Side-chain replacements in a nanobody against a carrier domain

The target is a carrier domain-containing protein from Eubacteriales: MIEQIEKNEKLDVVENEVKKAIEANLDMLYSDIRPDLDLSSINIDSMSFIKICASLETTFNFIFDDEMLAISSFKTLEDFISYVKSRAQI

The starting nanobody, numbered sequentially like the target, is: QVQLVEYGGGSVQAGGYLRLSCVASGSTISNFFFGWYRQAPGKERELVASITPSGYTKYADSVKGRFTISRDNAKNTVYLQMNSLKPEDTAVYYCAAVDLSNPEDDYWGQGTQVTVSS

Predicted structure:
């Protein structure tokens, strides 16, 4: 029970940190950062996306696969968050 | 302080070639992501090519098969080989980078003019 609660809290942290990184590097309102956001529909500059990825690498101590350093590798924000959760060591 | 300086711009006839260099100072570049951007008069700046620390490259559709990005970490330099140049390639070309170890900052060169005449 306690171990499951702690794991759930760490997974919530991943989602929050991804949203914060997006807010810090993109001109988006918090209300627009929803799990079903279609990432192919927003015109994200590649440098802005790389900064988001690198920030998450530092925060969660992992390295993105090279092919995942492109927004086109993800359909929705939920897909991106799921990838980060799978790589974060929590 | 990391600084980027572009070299190799100039004027060339259509069908010609140029090689741009982006020389970094103030840090090694082994963990840097690099991009070449271009901006023509009255147009938005666009990504042309990018390269990851491990050498994985991507290109804009408009330059695929004609342009090649490469890096030489020992020389702190990134290159853009531009072949089969067209008048529509005329622009100011910028080198840009993010240090993946310190991603809060990005770095930009001051740009180099490329002019392709018909």
């Amino acid at each position: 029970m306690i171990e499951q609660i702690e794991k759930n809290e760490k997974l919530d942290v991943v989602e929050n940190e991804v949203k914060k990184a997006i807010e810090a590097n993109l001109d988006m309102l918090y209300s627009d950062i929803r799990p079903d956001l279609d990432l192919s529909s927003i015109n994200i500059d590649s440098m802005s996306f790389i900064k988001i990825c690198a920030s998450l690498e530092t925060t969660f101590n992992f390295i993105f696969d090279d092919e995942m350093l492109a927004i086109s590798s993800f359909k929705t924000l939920e897909d991106f968050i799921s990838y980060v959760k799978s790589r974060a060591q929590i | 302080q990391v600084q980027l300086v572009e070299y190799g711009g100039g004027s060339v006839q259509a069908g010609g070639y140029l090689r741009l260099s982006c020389v970094a100072s103030g840090s090694t570049i082994s963990n840097f992501f690099f991009g070449w951007y271009r901006q023509a008069p009255g147009k938005e700046r666009e990504l042309v090519a990018s390269i990851t620390p491990s050498g994985y490259t991507k290109y804009a559709d408009s330059v695929k098969g004609r342009f090649t990005i490469s890096r030489d970490n020992a020389k702190n330099t990134v290159y853009l080989q531009m072949n089969s140049l067209k008048p529509e390639d005329t622009a100011v070309y910028y080198c840009a980078a993010v240090d993946l170890s310190n991603p809060e900052d990005d770095y930009w060169g001051q740009g180099t003019q490329v002019t392709v005449s018909s």

All structures and binding changes here are computed, not measured, and each outcome reflects how a structure prediction model scores the variant's interface.

Problem. How does the starting nanobody fare with K58D in CDR2 and L100R in CDR3?

Solution. It is predicted to bind far better and becomes the running best. The start has no reliable placement on the target, whereas now D58 hydrogen-bonds to target S46 and R100 forms a salt bridge with target E57. These polar pairings plausibly anchor the two loops, though neither replacement can be credited alone.

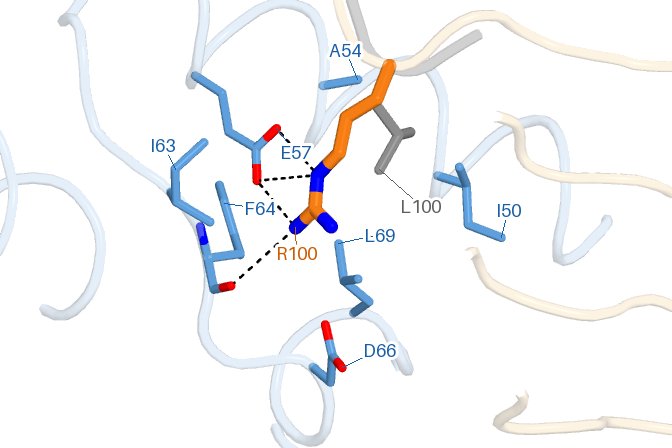
L100R near target I50, E57 and L69, with the old side chain gray, the new one orange and target residues blue. In every panel, a dashed line is a polar contact in that particular model; the text counts only contacts that most of the models share.

Problem. What do V98L and P103G, both in CDR3, do to the running best?

Solution. The variant is inferior by the score and is dropped. V98 lies against target M47 and K51, while the longer leucine trades M47 for I50. P103 rests on helical target residues A54 and S55, which glycine only grazes. Losing proline's ring may cost both contact and loop rigidity.

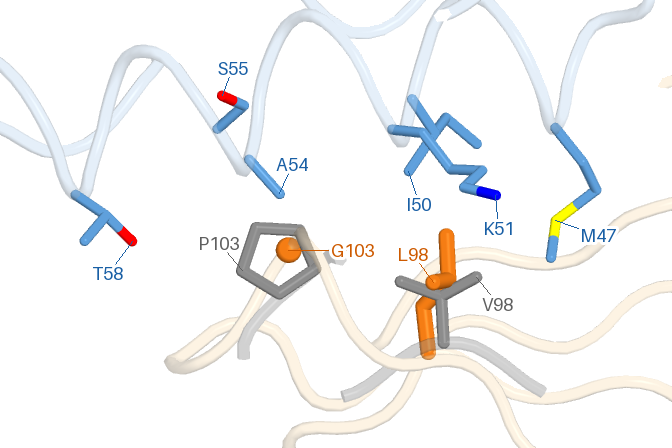
V98L and P103G with target M47, I50, K51, A54 and S55.

Problem. What follows from R100K and P103M in CDR3?

Solution. Predicted binding is worse, so neither is kept. Lysine retains the positive charge but meets target L69 instead of pairing with E57. Methionine reaches target I50, A54 and L69, and the nanobody shifts. Binder Y37 and S50 gain hydrogen bonds, but D58 loses its bond to target S46. Charge alone may not preserve arginine's role, although the shift blurs the cause.

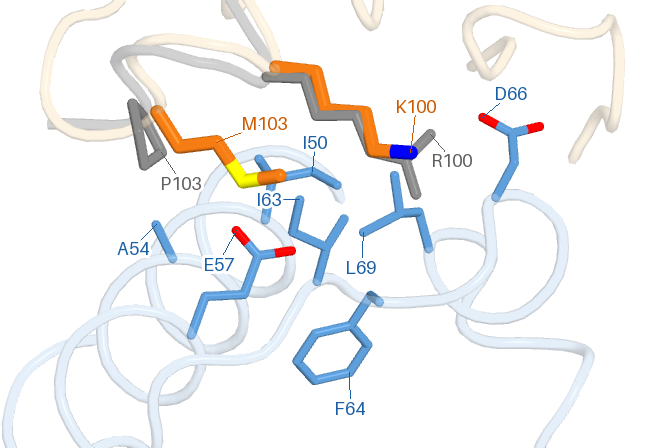
R100K and P103M near target A54, E57 and L69, with the old binder laid onto the new pose.

Problem. How does a variant with F33Y in CDR1 and S54T in CDR2 compare?

Solution. It is inferior by the score and is set aside. F33 covers hydrophobic target residues M47, I50 and L69, and tyrosine loses L69, perhaps because its hydroxyl suits that surface poorly. Threonine preserves serine's hydrogen bond to target D66. Binder T52 picks up L69, but binder L47 leaves target D45 and M47, and D58 loses target S46.

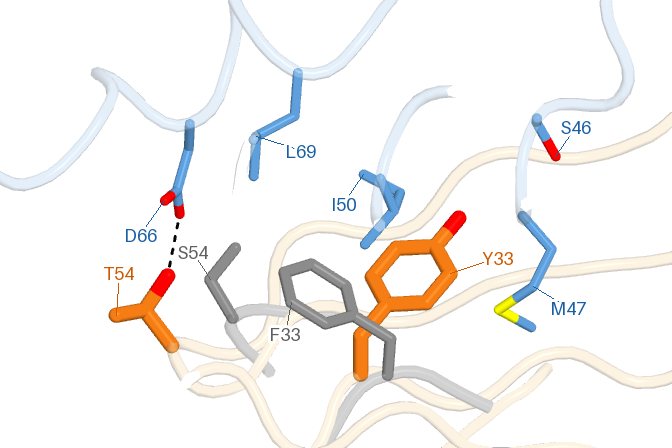
F33Y and S54T with target M47, I50, D66 and L69.

Problem. What is the effect of Y56F in CDR2 with R100Y in CDR3?

Solution. This variant is predicted to bind worse and is dropped. F56 meets target D66 and E67, where tyrosine makes no lasting contact. Y100 spreads over target I50, A54 and L69 and hydrogen-bonds to E57, but cannot form a salt bridge. Binder L47 and D58 again lose contacts around target D45 to M47, so the added surface apparently does not make up for the losses.

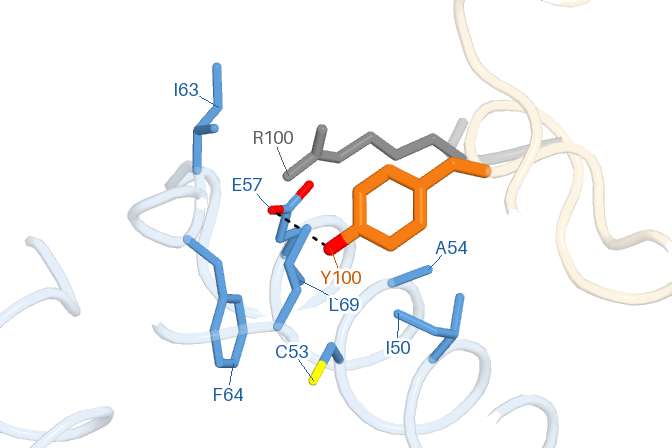
R100Y with target I50, A54, E57 and L69.

Problem. What does V98I in CDR3 do on its own?

Solution. The score is about level, and the running best stands. Isoleucine keeps valine's contacts with target M47 and K51 and adds I50. A slightly larger side chain with the same branching near the backbone seems to fit without helping.

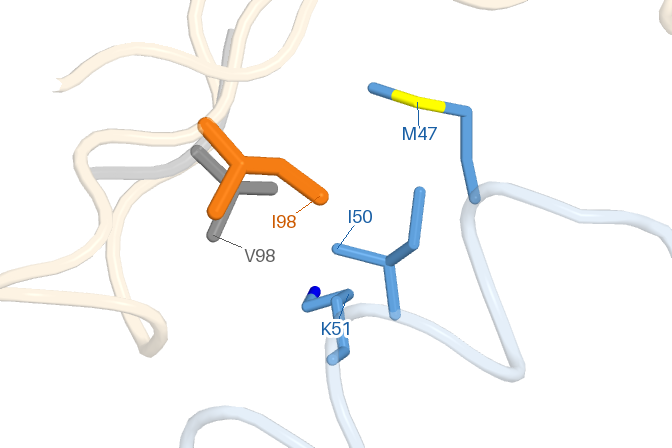
V98I with target M47, I50 and K51.

Problem. How does CDR3 respond to R100V and P103Y?

Solution. Predicted binding is far worse, and both are discarded. The model can no longer place the nanobody reliably. Valine cannot replace arginine's salt bridge to target E57, and tyrosine may be too bulky for proline's seat on target A54 and S55. Either or both could be responsible.

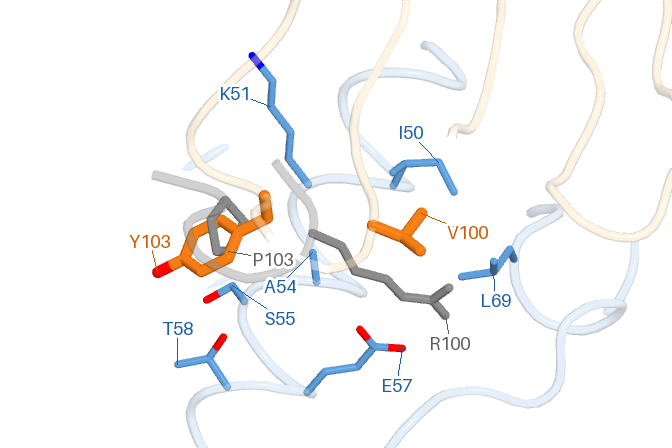
R100V and P103Y with target A54, S55 and E57.

Problem. What happens with S54A in CDR2 and P103T in CDR3?

Solution. The result is inferior by the score and is not kept. Alanine still touches target D66 but lacks the hydroxyl that bonds to it. Threonine only brushes target A54 and leaves S55, both of which proline covers. Binder L47 also loses target M47.

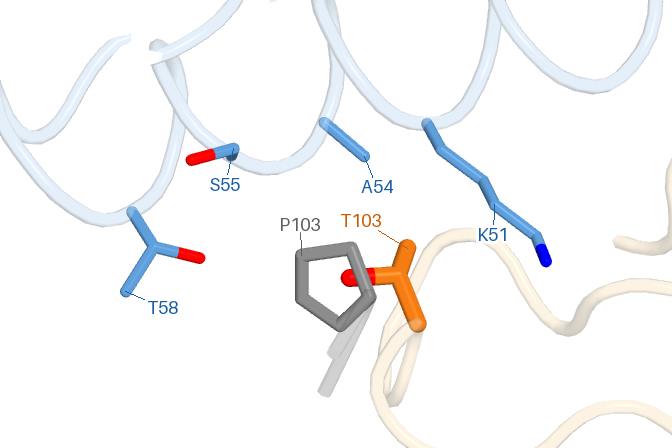
P103T with target K51, A54 and S55.

Problem. How do F34M in CDR1 and Y56R in CDR2 change things?

Solution. The variant is predicted to bind better and becomes the running best. Binder residue 34 only skims target M47 in either form. R56 reaches target D66 and E67, which tyrosine does not hold, and its positive charge complements these acids. Binder S50 gains a hydrogen bond to target S46, while Y37 loses one to target D45. Arginine looks the likelier contributor, but this variant does not isolate it.

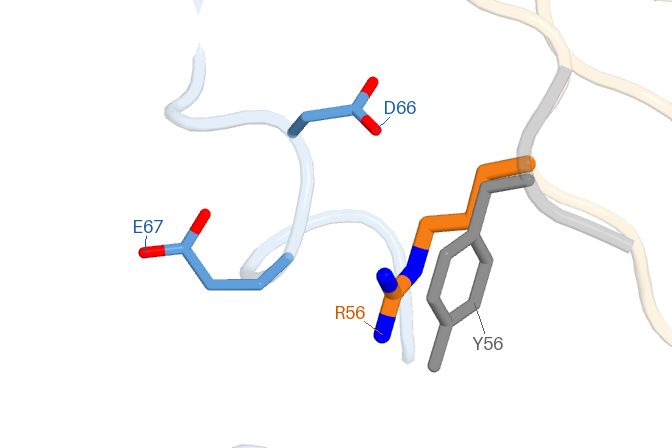
Y56R with target D66 and E67.

Problem. What comes of reversing one replacement with M34F in CDR1 and adding E104D in CDR3?

Solution. The score hardly moves, so M34 and E104 stay. Phenylalanine grazes target M47 just as methionine does, and neither acid at binder position 104 holds on to the target.

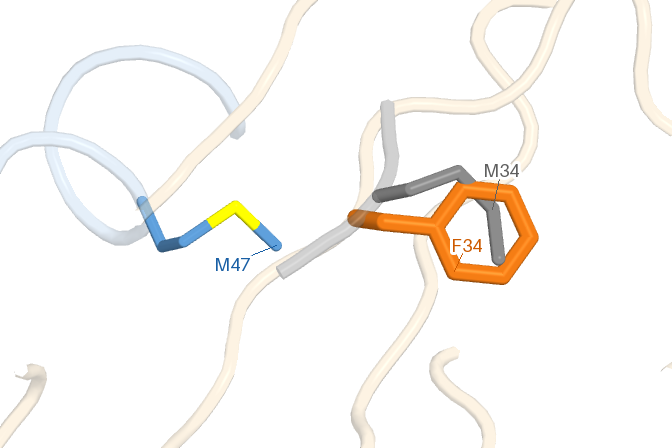
M34F beside target M47.

Problem. How does G35D in CDR1 fare together with S54G in CDR2?

Solution. Binding is predicted to be worse, and the pair is dropped. G35 only skirts target M47, whereas aspartate hydrogen-bonds to target S46, and binder Y37 gains bonds nearby. However, binder F33 and L47 both lose target M47, perhaps displaced by the new charged group. G54 also gives up serine's hydrogen bond to target D66.

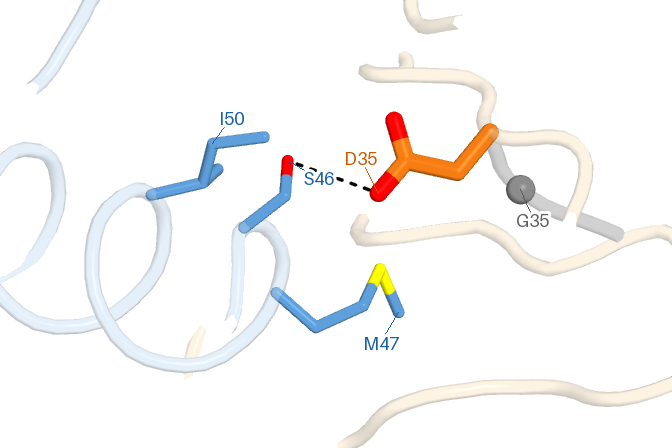
G35D with target S46, M47 and I50.

Problem. What do T28D and M34F, both in CDR1, do?

Solution. The variant is roughly equal by the score, leaving the running best in place. Binder residue 28 stays clear of the target in both forms, and residue 34 remains at the fringe of target M47. Neither seems to matter much to the interface.

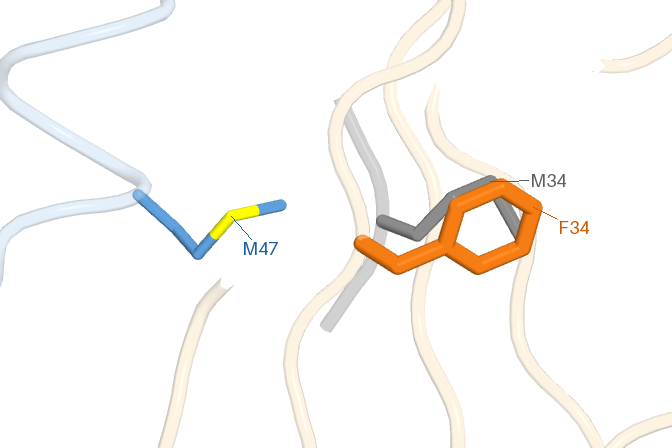
M34F next to target M47.

Problem. What is the effect of E104D in CDR3 alone?

Solution. Predicted binding is essentially unchanged, and E104 stays. Neither glutamate nor the shorter aspartate makes lasting contact with the target. This suggests that the earlier pairing with M34F hides no gain cancelled by a loss.

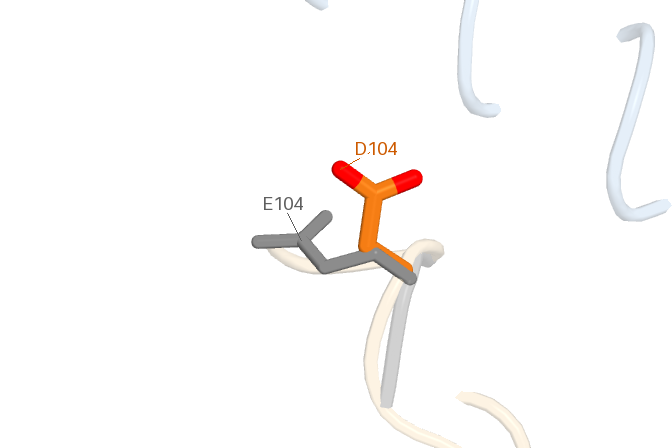
E104D, with no target residue close enough to be drawn.

Problem. How does D106F in CDR3 compare with the running best?

Solution. It is superior by the score and becomes the running best. Aspartate forms a salt bridge with target K51, while phenylalanine lies against both K51 and M47. The binder's E104 backbone now hydrogen-bonds to K51, and Y37 regains its bond to target D45. Lysine has a long hydrocarbon stem, so covering it and the nearby methionine may be worth more than pairing with its charge.

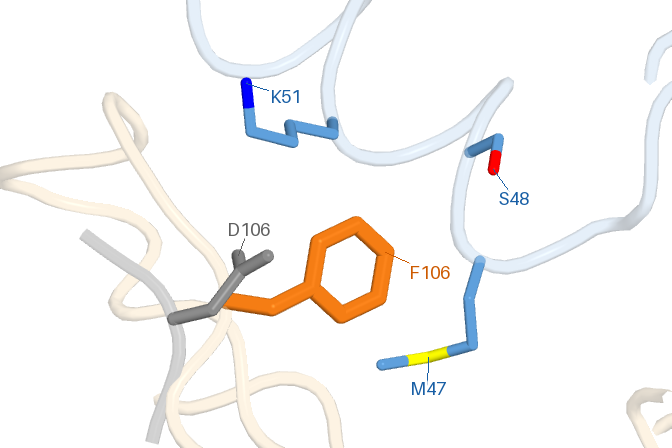
D106F with target M47, S48 and K51.

Problem. What follows from V98W and F106K in CDR3?

Solution. The variant is far inferior by the score and is discarded. No dependable arrangement of the complex emerges. V98 and F106 both lean on target K51, so tryptophan may crowd that spot, while the new lysine removes the aromatic cover and brings a like charge.

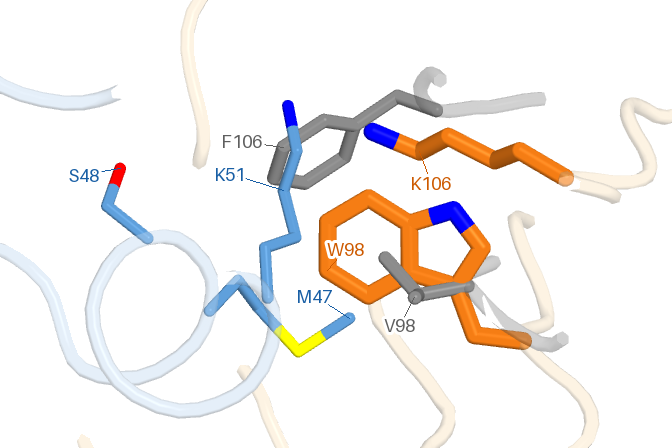
V98W and F106K with target M47, S48 and K51.

Problem. How does the running best take S54D in CDR2 with V98A in CDR3?

Solution. It is predicted to bind far worse, so neither is kept. In place of serine's hydrogen bond, aspartate sets a negative charge beside target D66, which probably repels it. Alanine loses valine's contact with target K51 and only brushes M47. The two effects cannot be separated.

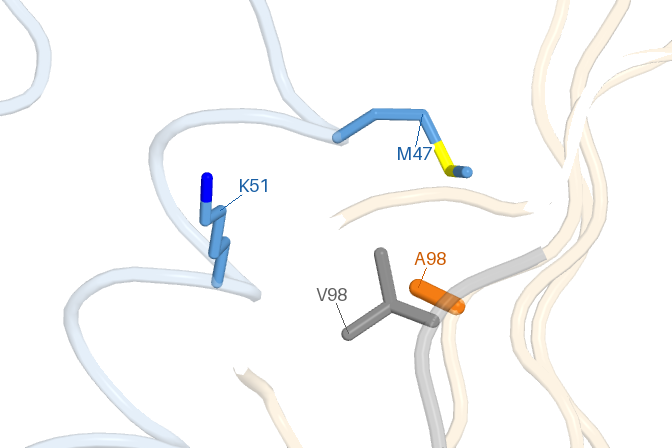
V98A with target M47 and K51.

Problem. What does R56T in CDR2 do by itself?

Solution. The score is about the same, and R56 stays. In the running best, arginine forms a salt bridge with target D66, whereas threonine makes no lasting contact. The bridge thus seems dispensable here, and the contacts leave the earlier gain from F34M and Y56R unexplained.

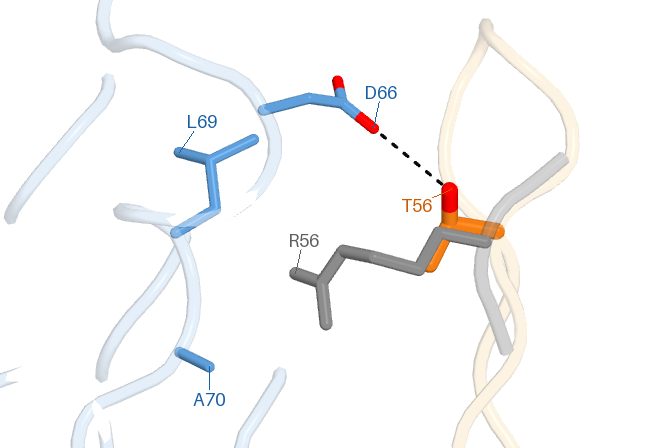
R56T with target D66, L69 and A70.

Problem. What happens with F106S in CDR3?

Solution. Predicted binding is worse, and F106 stays. Serine hydrogen-bonds to target K51, but phenylalanine's cover over M47 and K51 disappears, as does the binder's E104 backbone bond to K51. Like the comparison with aspartate, this suggests that a large nonpolar side chain suits the position better than a small polar one.

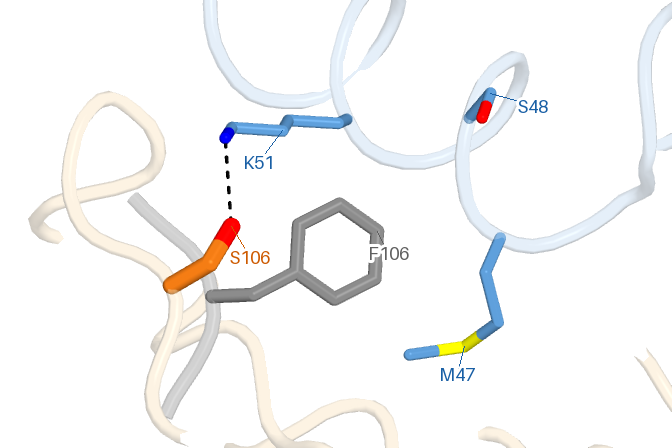
F106S with target M47, S48 and K51.

The best design overall carries F34M, Y56R, K58D, L100R and D106F. It has a confidently modelled interface and is predicted to bind far better than the start: QVQLVEYGGGSVQAGGYLRLSCVASGSTISNFFMGWYRQAPGKERELVASITPSGRTDYADSVKGRFTISRDNAKNTVYLQMNSLKPEDTAVYYCAAVDRSNPEDFYWGQGTQVTVSS

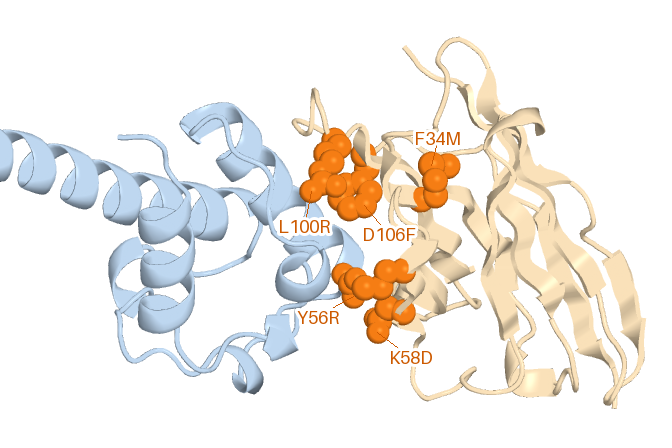
The whole final complex, with the target pale blue, the binder pale orange and side chains that differ from the start as orange spheres.

For this target, the predictions favor nonpolar cover over M47, I50 and the stem of K51. The binder supplies it with F33, framework residues Y37 and L47, valine or isoleucine at 98, and phenylalanine at 106, whose benefit is the most clearly isolated. Binder P103 rests on target A54 and S55, and every variant replacing it scores lower, though always with a second replacement.

Around this core, the predictions favor matched polar partners: binder R100 for target E57, binder D58 and S50 for target S46, binder Y37 for target D45, and binder S54 for target D66. Binder positions 28, 34, 56 and 104 appear more tolerant.

The predictions disfavor a small polar residue at binder position 106. Judging from paired replacements, they also disfavor an acid facing target D66, lysine facing target K51, very large or very small side chains at binder position 98, and new contacts that come at the expense of those around target S46, M47 and E57.